Biochemist: The target is the TnsA endonuclease C-terminal domain-containing protein from Clostridium, and the binder is a minibinder. All the structures and binding outcomes we discuss are computed predictions; none has been measured.
Target sequence: MYDIDYFQEIDNFDLKDLVYEFVRRIIDDERSVRKISLEFDNDMGLEKGSGLSIFKYLLINKIIEIDITEKIDVNKHIPIVSIQKEKIEKVEAI
Starting binder sequence: NPNLSKEEKEFVRKQFRILAKKFIRLYKRMKRRALKAAPGGGPGPVEERIRRIRRTLIRMMRRKFLRILAENNLDESMADYFIELFKKALDRA

Folding the sequences together gives this model.
């Protein structure tokens, strides 16, 4: 559903690189996904909301898994249960 | 490195130089953007953002460099040496 091609306007970072960096930040940080995403957007020079779009993409495509017994709330810290790194390598394979 | 031929070493050195130049240019631009966003603000938040940008670019550079080595079936033992050179170059930028 999301058109991820708009990330190609970003100064020579390919999408796969951005996804890897975003995932690393989510894993290493106990702050809310919203705060991490905003900081990521600012650091990388991305349009506001880009990090959250990456997060949604990762969940929809089952690249990351979270505990689904609770409602997803980006205003909270969300522990990552598993990561399908092989799927990240295929992000731009289409 | 005994696992790489002279020609392979030259290829690796060339690929490193290309990537390092690109990432140093990116670093300079991202640093300029961070400084412009807070022209009269305190140095602490801007310094933290710049340090975070530095760490980010080092991680991205390492991953891309290792990918190039793997795609060319080249030994990865020299990667840490080159990444340390890149870190020093960023500190001078």
């Amino acid at each position: 559903m999301y058109d991820i091609d708009y990330f190609q306007e970003i100064d020579n970072f390919d999408l796969k690189d951005l996804v890897y960096e975003f995932v690393r930040r989510i894993i290493d940080d106990e702050r809310s996904v919203r705060k991490i995403s905003l900081e990521f957007d600012n650091d990388m020079g991305l349009e506001k909301g880009s990090g959250l779009s990456i997060f949604k993409y990762l969940l929809i495509n089952k690249i990351i898994e979270i505990d689904i017994t609770e409602k997803i709330d980006v205003n909270k810290h969300i522990p990552i249960v598993s990561i399908q790194k092989e799927k990240i390598e295929k992000v731009e394979a289409i | 490195n005994p696992n790489l031929s002279k020609e392979e070493k030259e290829f690796v050195r060339k690929q490193f130089r290309i990537l390092a130049k690109k990432f140093i240019r990116l670093y300079k631009r991202m640093k300029r953007r961070a400084l412009k966003a807070a022209p009269g603000g305190g140095p602490g938040p801007v310094e933290e953002r710049i340090r975070r940008i530095r760490r980010t670019l080092i991680r991205m550079m390492r991953r891309k460099f290792l990918r190039i080595l793997a795609e060319n079936n080249l030994d990865e033992s020299m990667a840490d040496y080159f990444i340390e050179l890149f870190k020093k170059a960023l500190d001078r930028a």
The starting design is the first reference, meaning the best design so far. Predict the outcome of T56K, R59Q and K64R, all on the binder's helix 2, on complex formation with the target.

Structural biologist: Complex formation is predicted to be strongly disfavoured, so the starting design remains the reference. In it, T56 H-bonds to the target's E21 and R25 and packs against E21 and M44. R59 pairs with E21, and K64 pairs with D14 and D17. The candidate has no reliably predicted placement, so its new contacts can't be read. K56 would bring a positive charge towards the target's R25, which may contribute, but the three replacements were not separated.

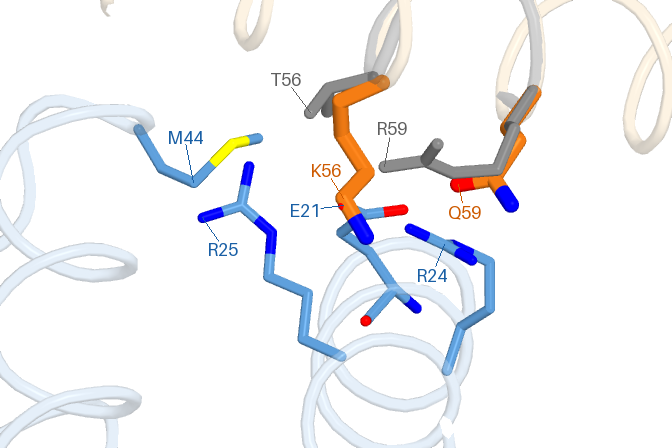
T56K and R59Q in the candidate, laid onto the earlier design's pose, with the old side chains in gray, the new ones in orange and the target's E21, R24, R25 and M44 in blue. These views use one predicted model apiece and draw its polar contacts as dashes; the description keeps to bonds found in a majority of the models.

Biochemist: Claim: the candidate with R33E on helix 1 and R52S on helix 2 is a better binder than the reference. Agree or disagree?

Structural biologist: Disagree; it is predicted to bind far worse, and the reference stands. R52 forms salt bridges with the target's E39 and D43, although it also sits near the like-charged R25. R33 only grazes G45. Again the candidate's pose is too uncertain to show what replaces these contacts. Serine is short and uncharged, so it cannot restore R52's salt bridges. That probably hurts, though R33E may share the blame.

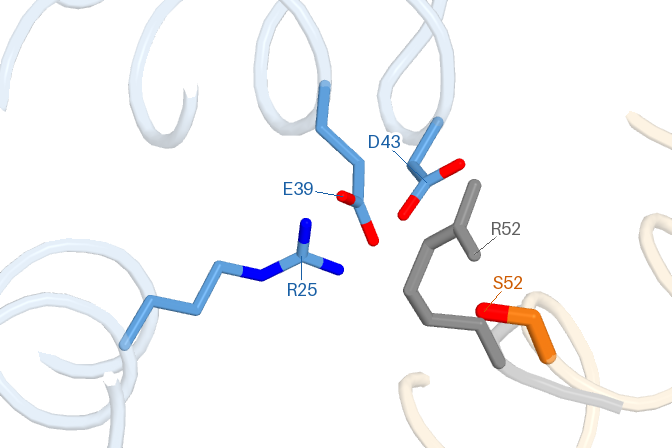
R52S, shown with the target's R25, E39 and D43.

Biochemist: Does pairing R29E on helix 1 with R52I on helix 2 disrupt the binder's association with the target?

Structural biologist: Yes, association is predicted to be severely disrupted, and the reference is unchanged. R29 pairs with the target's D11, while R52 has the same acidic partners as before, E39 and D43. No dependable pose emerges for this candidate either. The likely problem is charge: E29 would face an acidic residue, and I52 cannot form a salt bridge. The prediction does not say which replacement costs more.

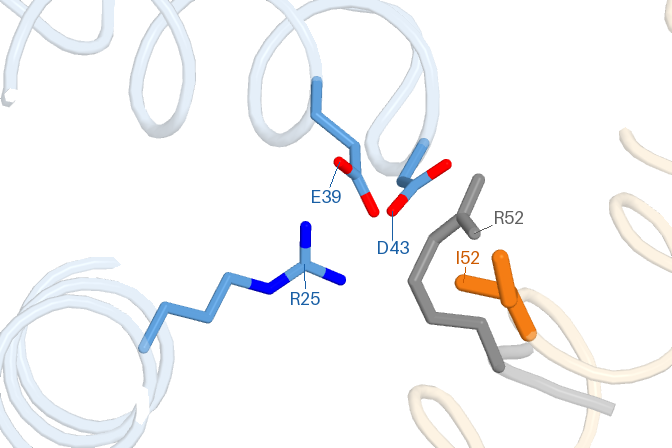
R52I, shown with the target's R25, E39 and D43.

Biochemist: Predict the outcome of L26H, a single replacement on helix 1, on complex formation with the target.

Structural biologist: Complex formation is predicted to be favoured, and this candidate becomes the reference. L26 packs against the target's D11 and F13. H26 keeps both contacts, adds N12, and its side chain H-bonds to the backbone of D11. Elsewhere, K22 loses its H-bond to the backbone of N12. Histidine probably suits this spot because it is both aromatic and polar, so it can pack and H-bond at once.

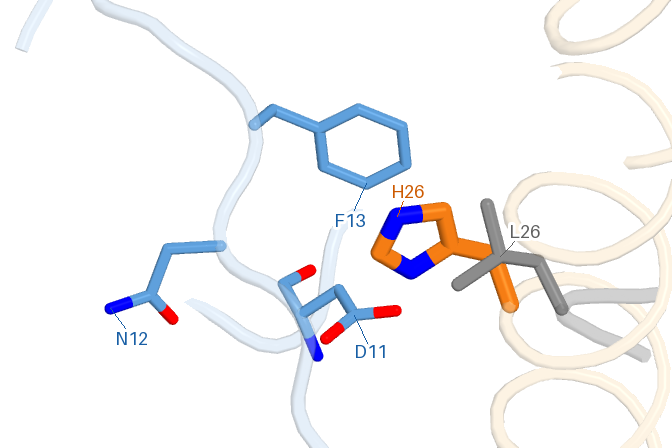
L26H, shown with the target's D11, N12 and F13.

Biochemist: Claim: the K64Y variant, changed on helix 2, is a better binder than the reference, which now carries H26. Agree or disagree?

Structural biologist: Disagree; it is predicted to bind worse, so H26 stays in the reference without Y64. K64 forms salt bridges with the target's D14 and D17. Y64 retains only a slight contact with D17. Tyrosine is uncharged, and losing the positive charge beside two acidic residues is the likely reason.

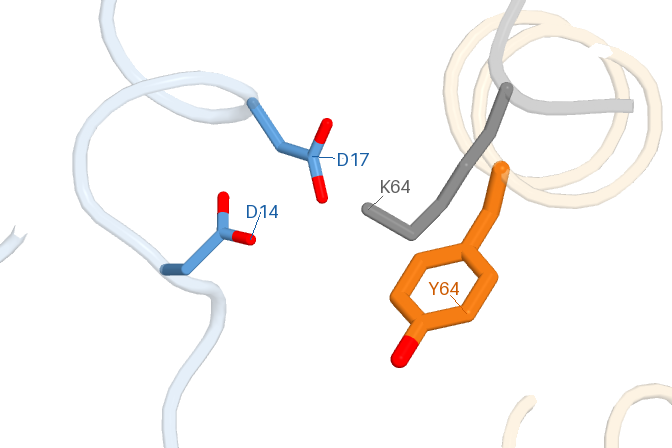
K64Y, shown with the target's D14 and D17.

Biochemist: Does the combination of R25K and R33E on helix 1 with K64Q on helix 2 disrupt the binder's association with the target?

Structural biologist: Yes, association is predicted to be disrupted, and the reference holds. R25 has a salt bridge with the target's D11, but K25 makes only a marginal contact with I10. R33 packs against G45, and E33 has no lasting contact. Q64 H-bonds to D17 in place of K64's salt bridges with D14 and D17. The candidate gives up positive charge near acidic target residues, a plausible cause, but the share of each replacement is unknown.

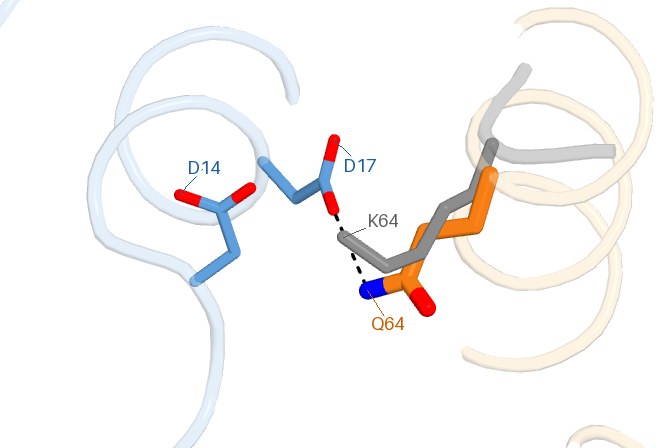
K64Q, shown with the target's D14 and D17.

Biochemist: Predict the outcome of H26V on helix 1 on complex formation with the target.

Structural biologist: Complex formation is predicted to be strongly disfavoured; H26 stays. Its H-bond to the backbone of D11 disappears, as does its packing against the target's D11, N12 and F13. V26 has no stable contact of its own, and the binder's M30 also loses F13. Valine is smaller and its side chain cannot H-bond, which fits the loss.

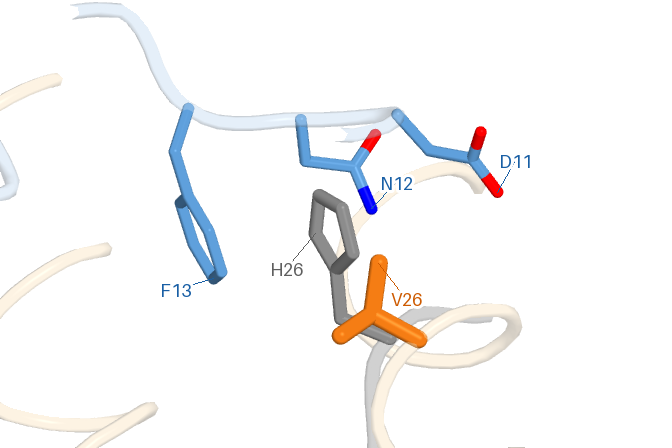
H26V, shown with the target's D11, N12 and F13.

Biochemist: Claim: the R29N variant, changed on helix 1, is a better binder than the reference. Agree or disagree?

Structural biologist: Disagree; it is predicted to be about equal, and R29 is kept. In the current reference, R29 has only slight contact with the target's D11, F13 and M44. N29 has no consistent contact at all. Since little was there to lose, a neutral side chain is probably tolerated. That does not clear the acidic R29E, which appeared only in a candidate predicted to be far worse.

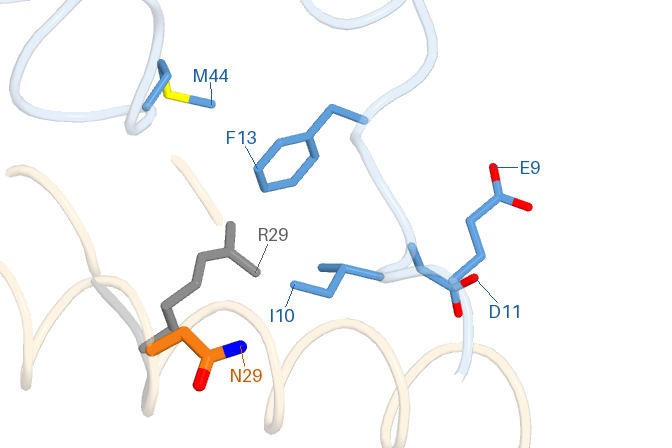
R29N, shown with the target's E9, I10, D11, F13 and M44.

Biochemist: Does combining K22Y on helix 1 with T56S and R59Y on helix 2 disrupt the binder's association with the target?

Structural biologist: No, association is predicted to be promoted, and all three replacements enter the reference. K22 hardly meets the target's D11, whereas Y22 packs against I10 and F13. S56 preserves the H-bonds to E21 and R25 but loses M44. Y59 gives up R59's salt bridge with E21 and packs against Y20, E21 and R24. H26 also gains packing against I10 and an H-bond to its backbone, and R55 packs against R24. The added aromatic packing may help, but the replacements came together, so none can be credited alone.

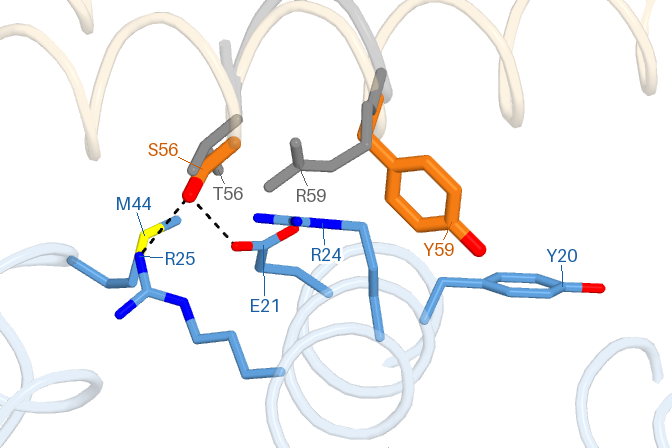
T56S and R59Y, shown with the target's Y20, E21, R24, R25 and M44.

Biochemist: Predict the outcome of K21P and M30Q, both on helix 1, on complex formation with the target.

Structural biologist: Complex formation is predicted to be favoured, and both replacements join the reference. K21 has no settled contact, while P21 packs against the target's E9. M30 packs against F13 and M44; Q30 has only faint contact with N42, D43 and G45. Around them, Y22 gains N12. H26 exchanges its contacts with I10 for packing against M44 and an H-bond to the backbone of D43. R49 loses its H-bond to the backbone of N42. With gains and losses mixed, the contacts do not settle which replacement helps.

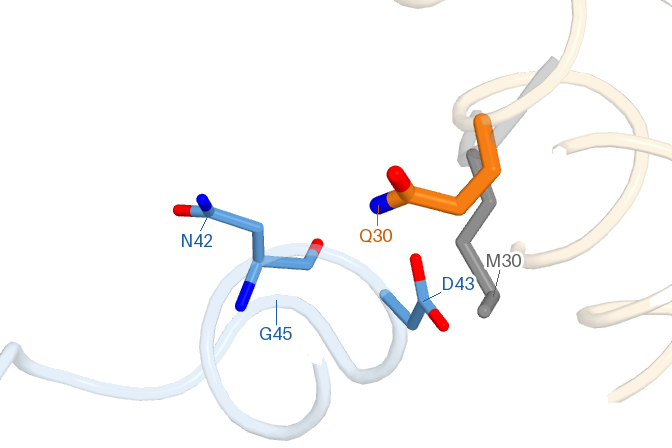
M30Q, with the old binder laid onto the new pose and the target's N42, D43 and G45 shown.

Biochemist: Claim: the candidate with Y22N on helix 1 and R63Y and K64P on helix 2 is a better binder than the reference. Agree or disagree?

Structural biologist: Disagree; it is predicted to be about equal, so the reference is retained. Y22 packs against the target's I10, D11, N12 and F13, but N22 only brushes N12. Y63 keeps R63's packing against Y20 while losing its H-bond there and its salt bridge with E89. P64 still packs against D17 but loses the salt bridges with D14 and D17. So many losses would suggest a weaker candidate, and the contacts do not explain the tie.

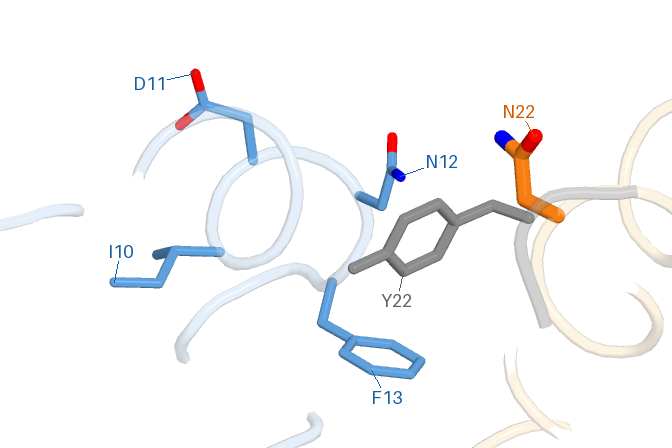
Y22N, shown with the target's I10, D11, N12 and F13.

Biochemist: Does F23D on helix 1 disrupt the binder's association with the target?

Structural biologist: No, association is predicted to be essentially unaffected, and F23 remains in the reference. F23 packs against the target's F13, while D23 touches it only lightly. R67 gains a salt bridge with D14, but R63 loses its H-bond to Y20. The new salt bridge may offset some of the lost packing.

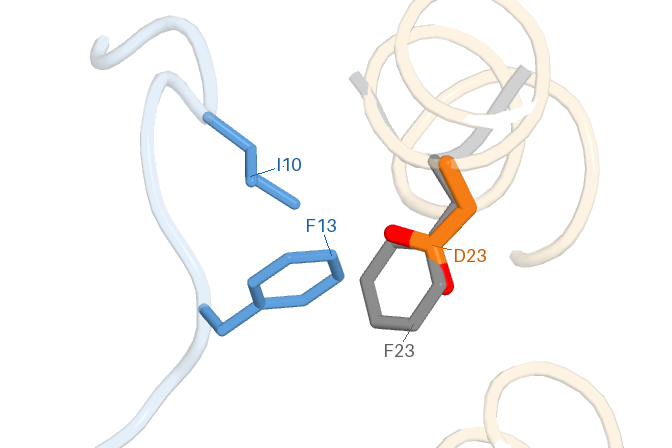
F23D, shown with the target's I10 and F13.

Biochemist: Predict the outcome of L19V on helix 1 with L57V and R63K on helix 2 on complex formation with the target.

Structural biologist: Complex formation is predicted to be disfavoured, and the reference does not change. L19 packs against the target's I10 and L57 against F13; neither valine holds a stable contact. K63 still packs against Y20 but lacks R63's H-bond to Y20 and salt bridge with E89. Y22 loses F13, and H26 loses its H-bond to the backbone of D43. R29 gains a salt bridge with D11, and Q30 gains packing against M44 and an H-bond to the backbone of G45. Valine's smaller size may explain part of the lost packing, but the three effects are not separated.

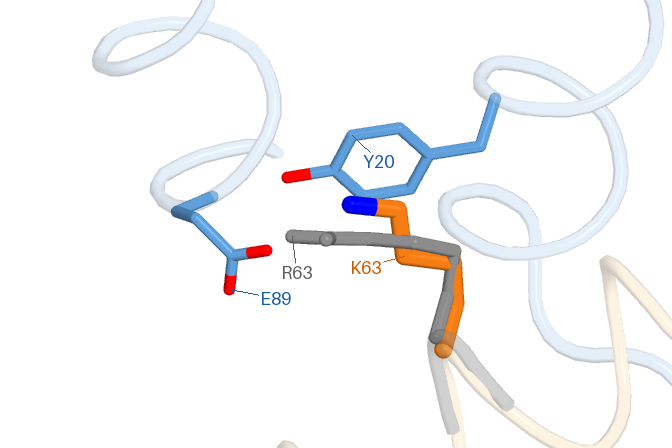
R63K, shown with the target's Y20 and E89.

Biochemist: Claim: the M60F variant, changed on helix 2, is a better binder than the reference. Agree or disagree?

Structural biologist: Disagree; it is predicted to bind far worse, so M60 is kept. Both M60 and F60 pack against the target's F13, D17, L18, E21 and M44. The candidate even gains an H-bond from R49 to the backbone of N42 and packing of S56 against M44. The contacts therefore do not explain the large drop. They do show that touching the same residues does not guarantee an equal prediction.

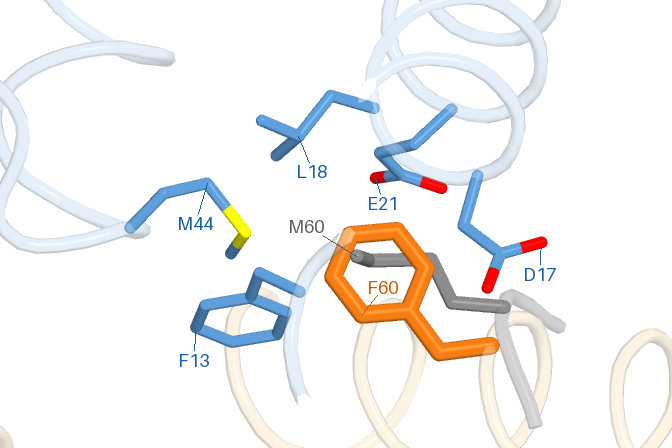
M60F, shown with the target's F13, D17, L18, E21 and M44.

Biochemist: Does K14R on helix 1 disrupt the binder's association with the target?

Structural biologist: No, association is predicted to be unaffected, and K14 stays. Neither K14 nor R14 has a persistent contact with the target. R55 gains a salt bridge with the target's D28, without a predicted overall benefit. The replacement keeps the positive charge at a position that doesn't engage the target, which fits the tie.

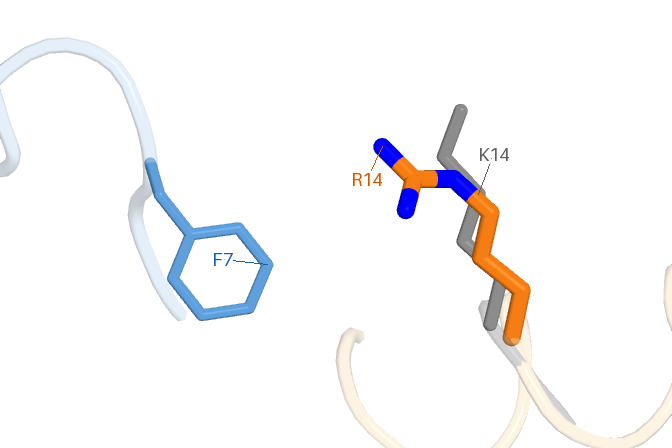
K14R, shown with the target's F7.

Biochemist: Predict the outcome of Q30P on helix 1 with R52M on helix 2 on complex formation with the target.

Structural biologist: Complex formation is predicted to be disfavoured, leaving the reference in place. P30 packs against the target's D43, but H26 loses both its H-bond to the backbone of D43 and its packing against M44. R52 has salt bridges with E39 and D43; M52 has just a weak contact with R25. R49 picks up packing and a salt bridge with E39, and R33 gains an H-bond to the backbone of N42. Uncharged methionine cannot replace R52's salt bridges, a likely cost, though Q30P may contribute.

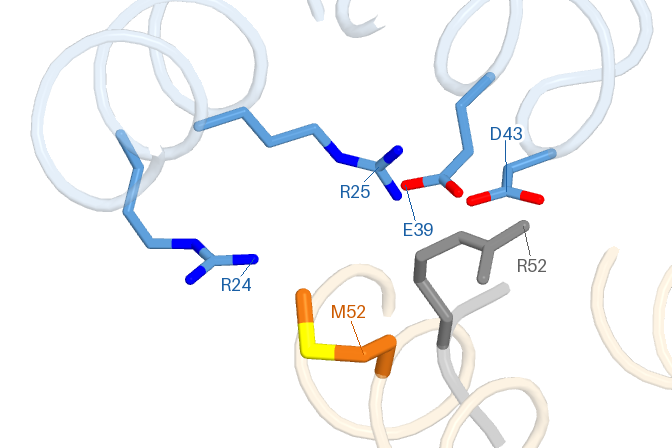
R52M, shown with the target's R24, R25, E39 and D43.

Biochemist: Claim: the candidate with N1S in the terminal loop and I53V and R55E on helix 2 is a better binder than the reference. Agree or disagree?

Structural biologist: Disagree; it is predicted to be about equal, and the reference is unchanged. Residue 1 has no firm target contact before or after. V53 keeps I53's packing against the target's D43. R55 packs against the like-charged R24; E55 packs there too and adds a salt bridge. Meanwhile, R63 loses its H-bond to Y20. Opposite charge suits R24 locally, but that may be offset elsewhere.

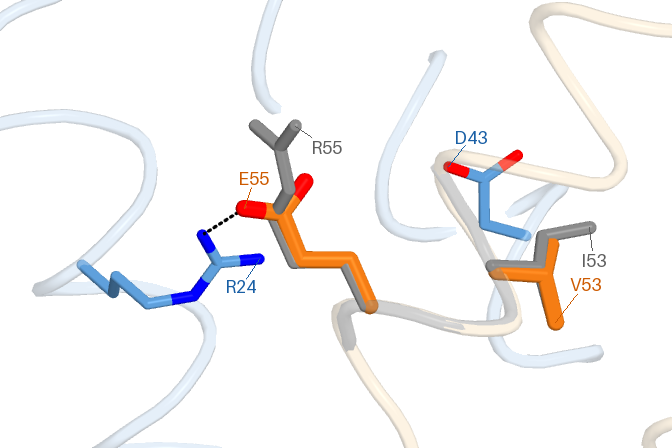
R55E and I53V, shown with the target's R24 and D43.

Biochemist: Does combining Y22L on helix 1 with R55K and R67V on helix 2 disrupt the binder's association with the target?

Structural biologist: Yes, association is predicted to be disrupted, and the reference stays as it was. Y22 packs against the target's I10, D11, N12 and F13, but L22 has no steady contact. K55 behaves much like R55 beside R24. R67 packs against K16 and pairs with D17, while V67 only skims E89. H26 loses its H-bond to the backbone of D43, and M60 loses L18. R33 and R49 gain H-bonds to the backbone of N42, and R49 also packs against it. Losing the aromatic ring at 22 and the charge at 67 may both matter, but they were not tested apart.

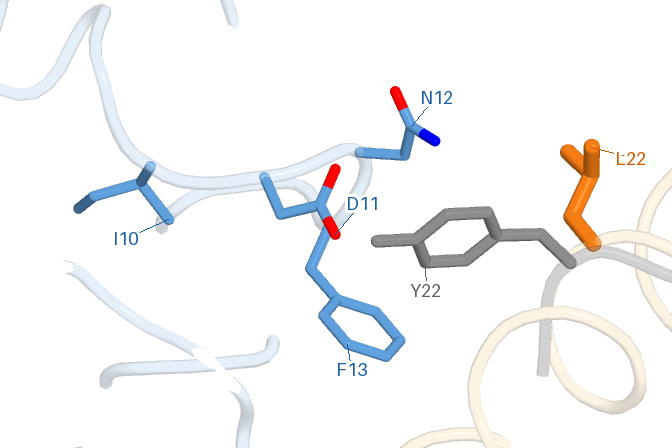
Y22L, shown with the target's I10, D11, N12 and F13.

Biochemist: Which design leads at the end?

Structural biologist: The reference carrying K21P, K22Y, L26H, M30Q, T56S and R59Y is the overall best. It is predicted to bind far better than the starting design, with a confidently modelled interface.
Final binder sequence: NPNLSKEEKEFVRKQFRILAPYFIRHYKRQKRRALKAAPGGGPGPVEERIRRIRRSLIYMMRRKFLRILAENNLDESMADYFIELFKKALDRA

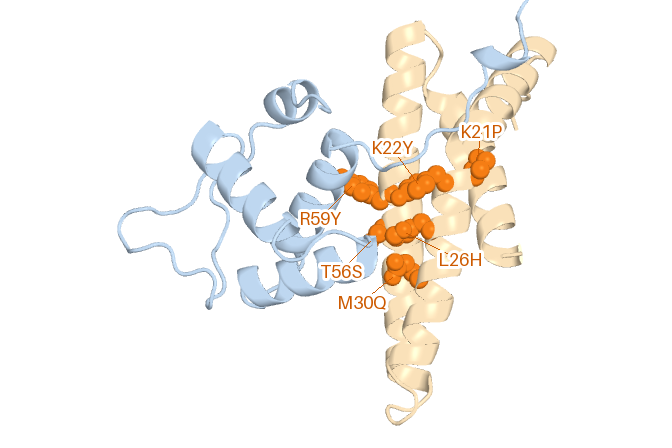
The whole final complex, with the target in pale blue, the binder in pale orange and the side chains that differ from the start as orange spheres.

Biochemist: What does this target want from a binder?

Structural biologist: On helix 1, the predictions favor H26 most clearly: it beats leucine and valine in single replacements, combining packing near the target's F13 with H-bonds to its backbone. Y22 adds aromatic packing along I10 to F13 and came in with an improved group. Even so, a group containing N22 tied, so tyrosine is not shown to be essential. P21 and Q30 are favored only as a pair.

On helix 2, the predictions favor positive charge facing the target's acidic residues. R52 addresses E39 and D43, and every candidate replacing it fares worse, though always with a second replacement. K64 addresses D14 and D17; K64Y alone is worse, yet a group with P64 ties, so that preference has an exception. R67, near D17, has weaker support because its only test was in a group. M60 is favored over phenylalanine, for reasons the contacts do not reveal. S56 and Y59 belong to an improved group, suggesting a small H-bonding residue and an aromatic one near E21 and R24.

The predictions advise against removing H26, enlarging M60 to phenylalanine, or stripping positive charge from positions 52 and 64. Acidic replacements at 29 and 33 are suspect, but were never tested alone. Shortening L19 and L57 together, alongside R63K, is also disfavored. There is more freedom at K14, R29 and F23, where K14R, R29N and F23D each leave the prediction about equal. R55 is unresolved: glutamate appears in a tied group and lysine in a worse one.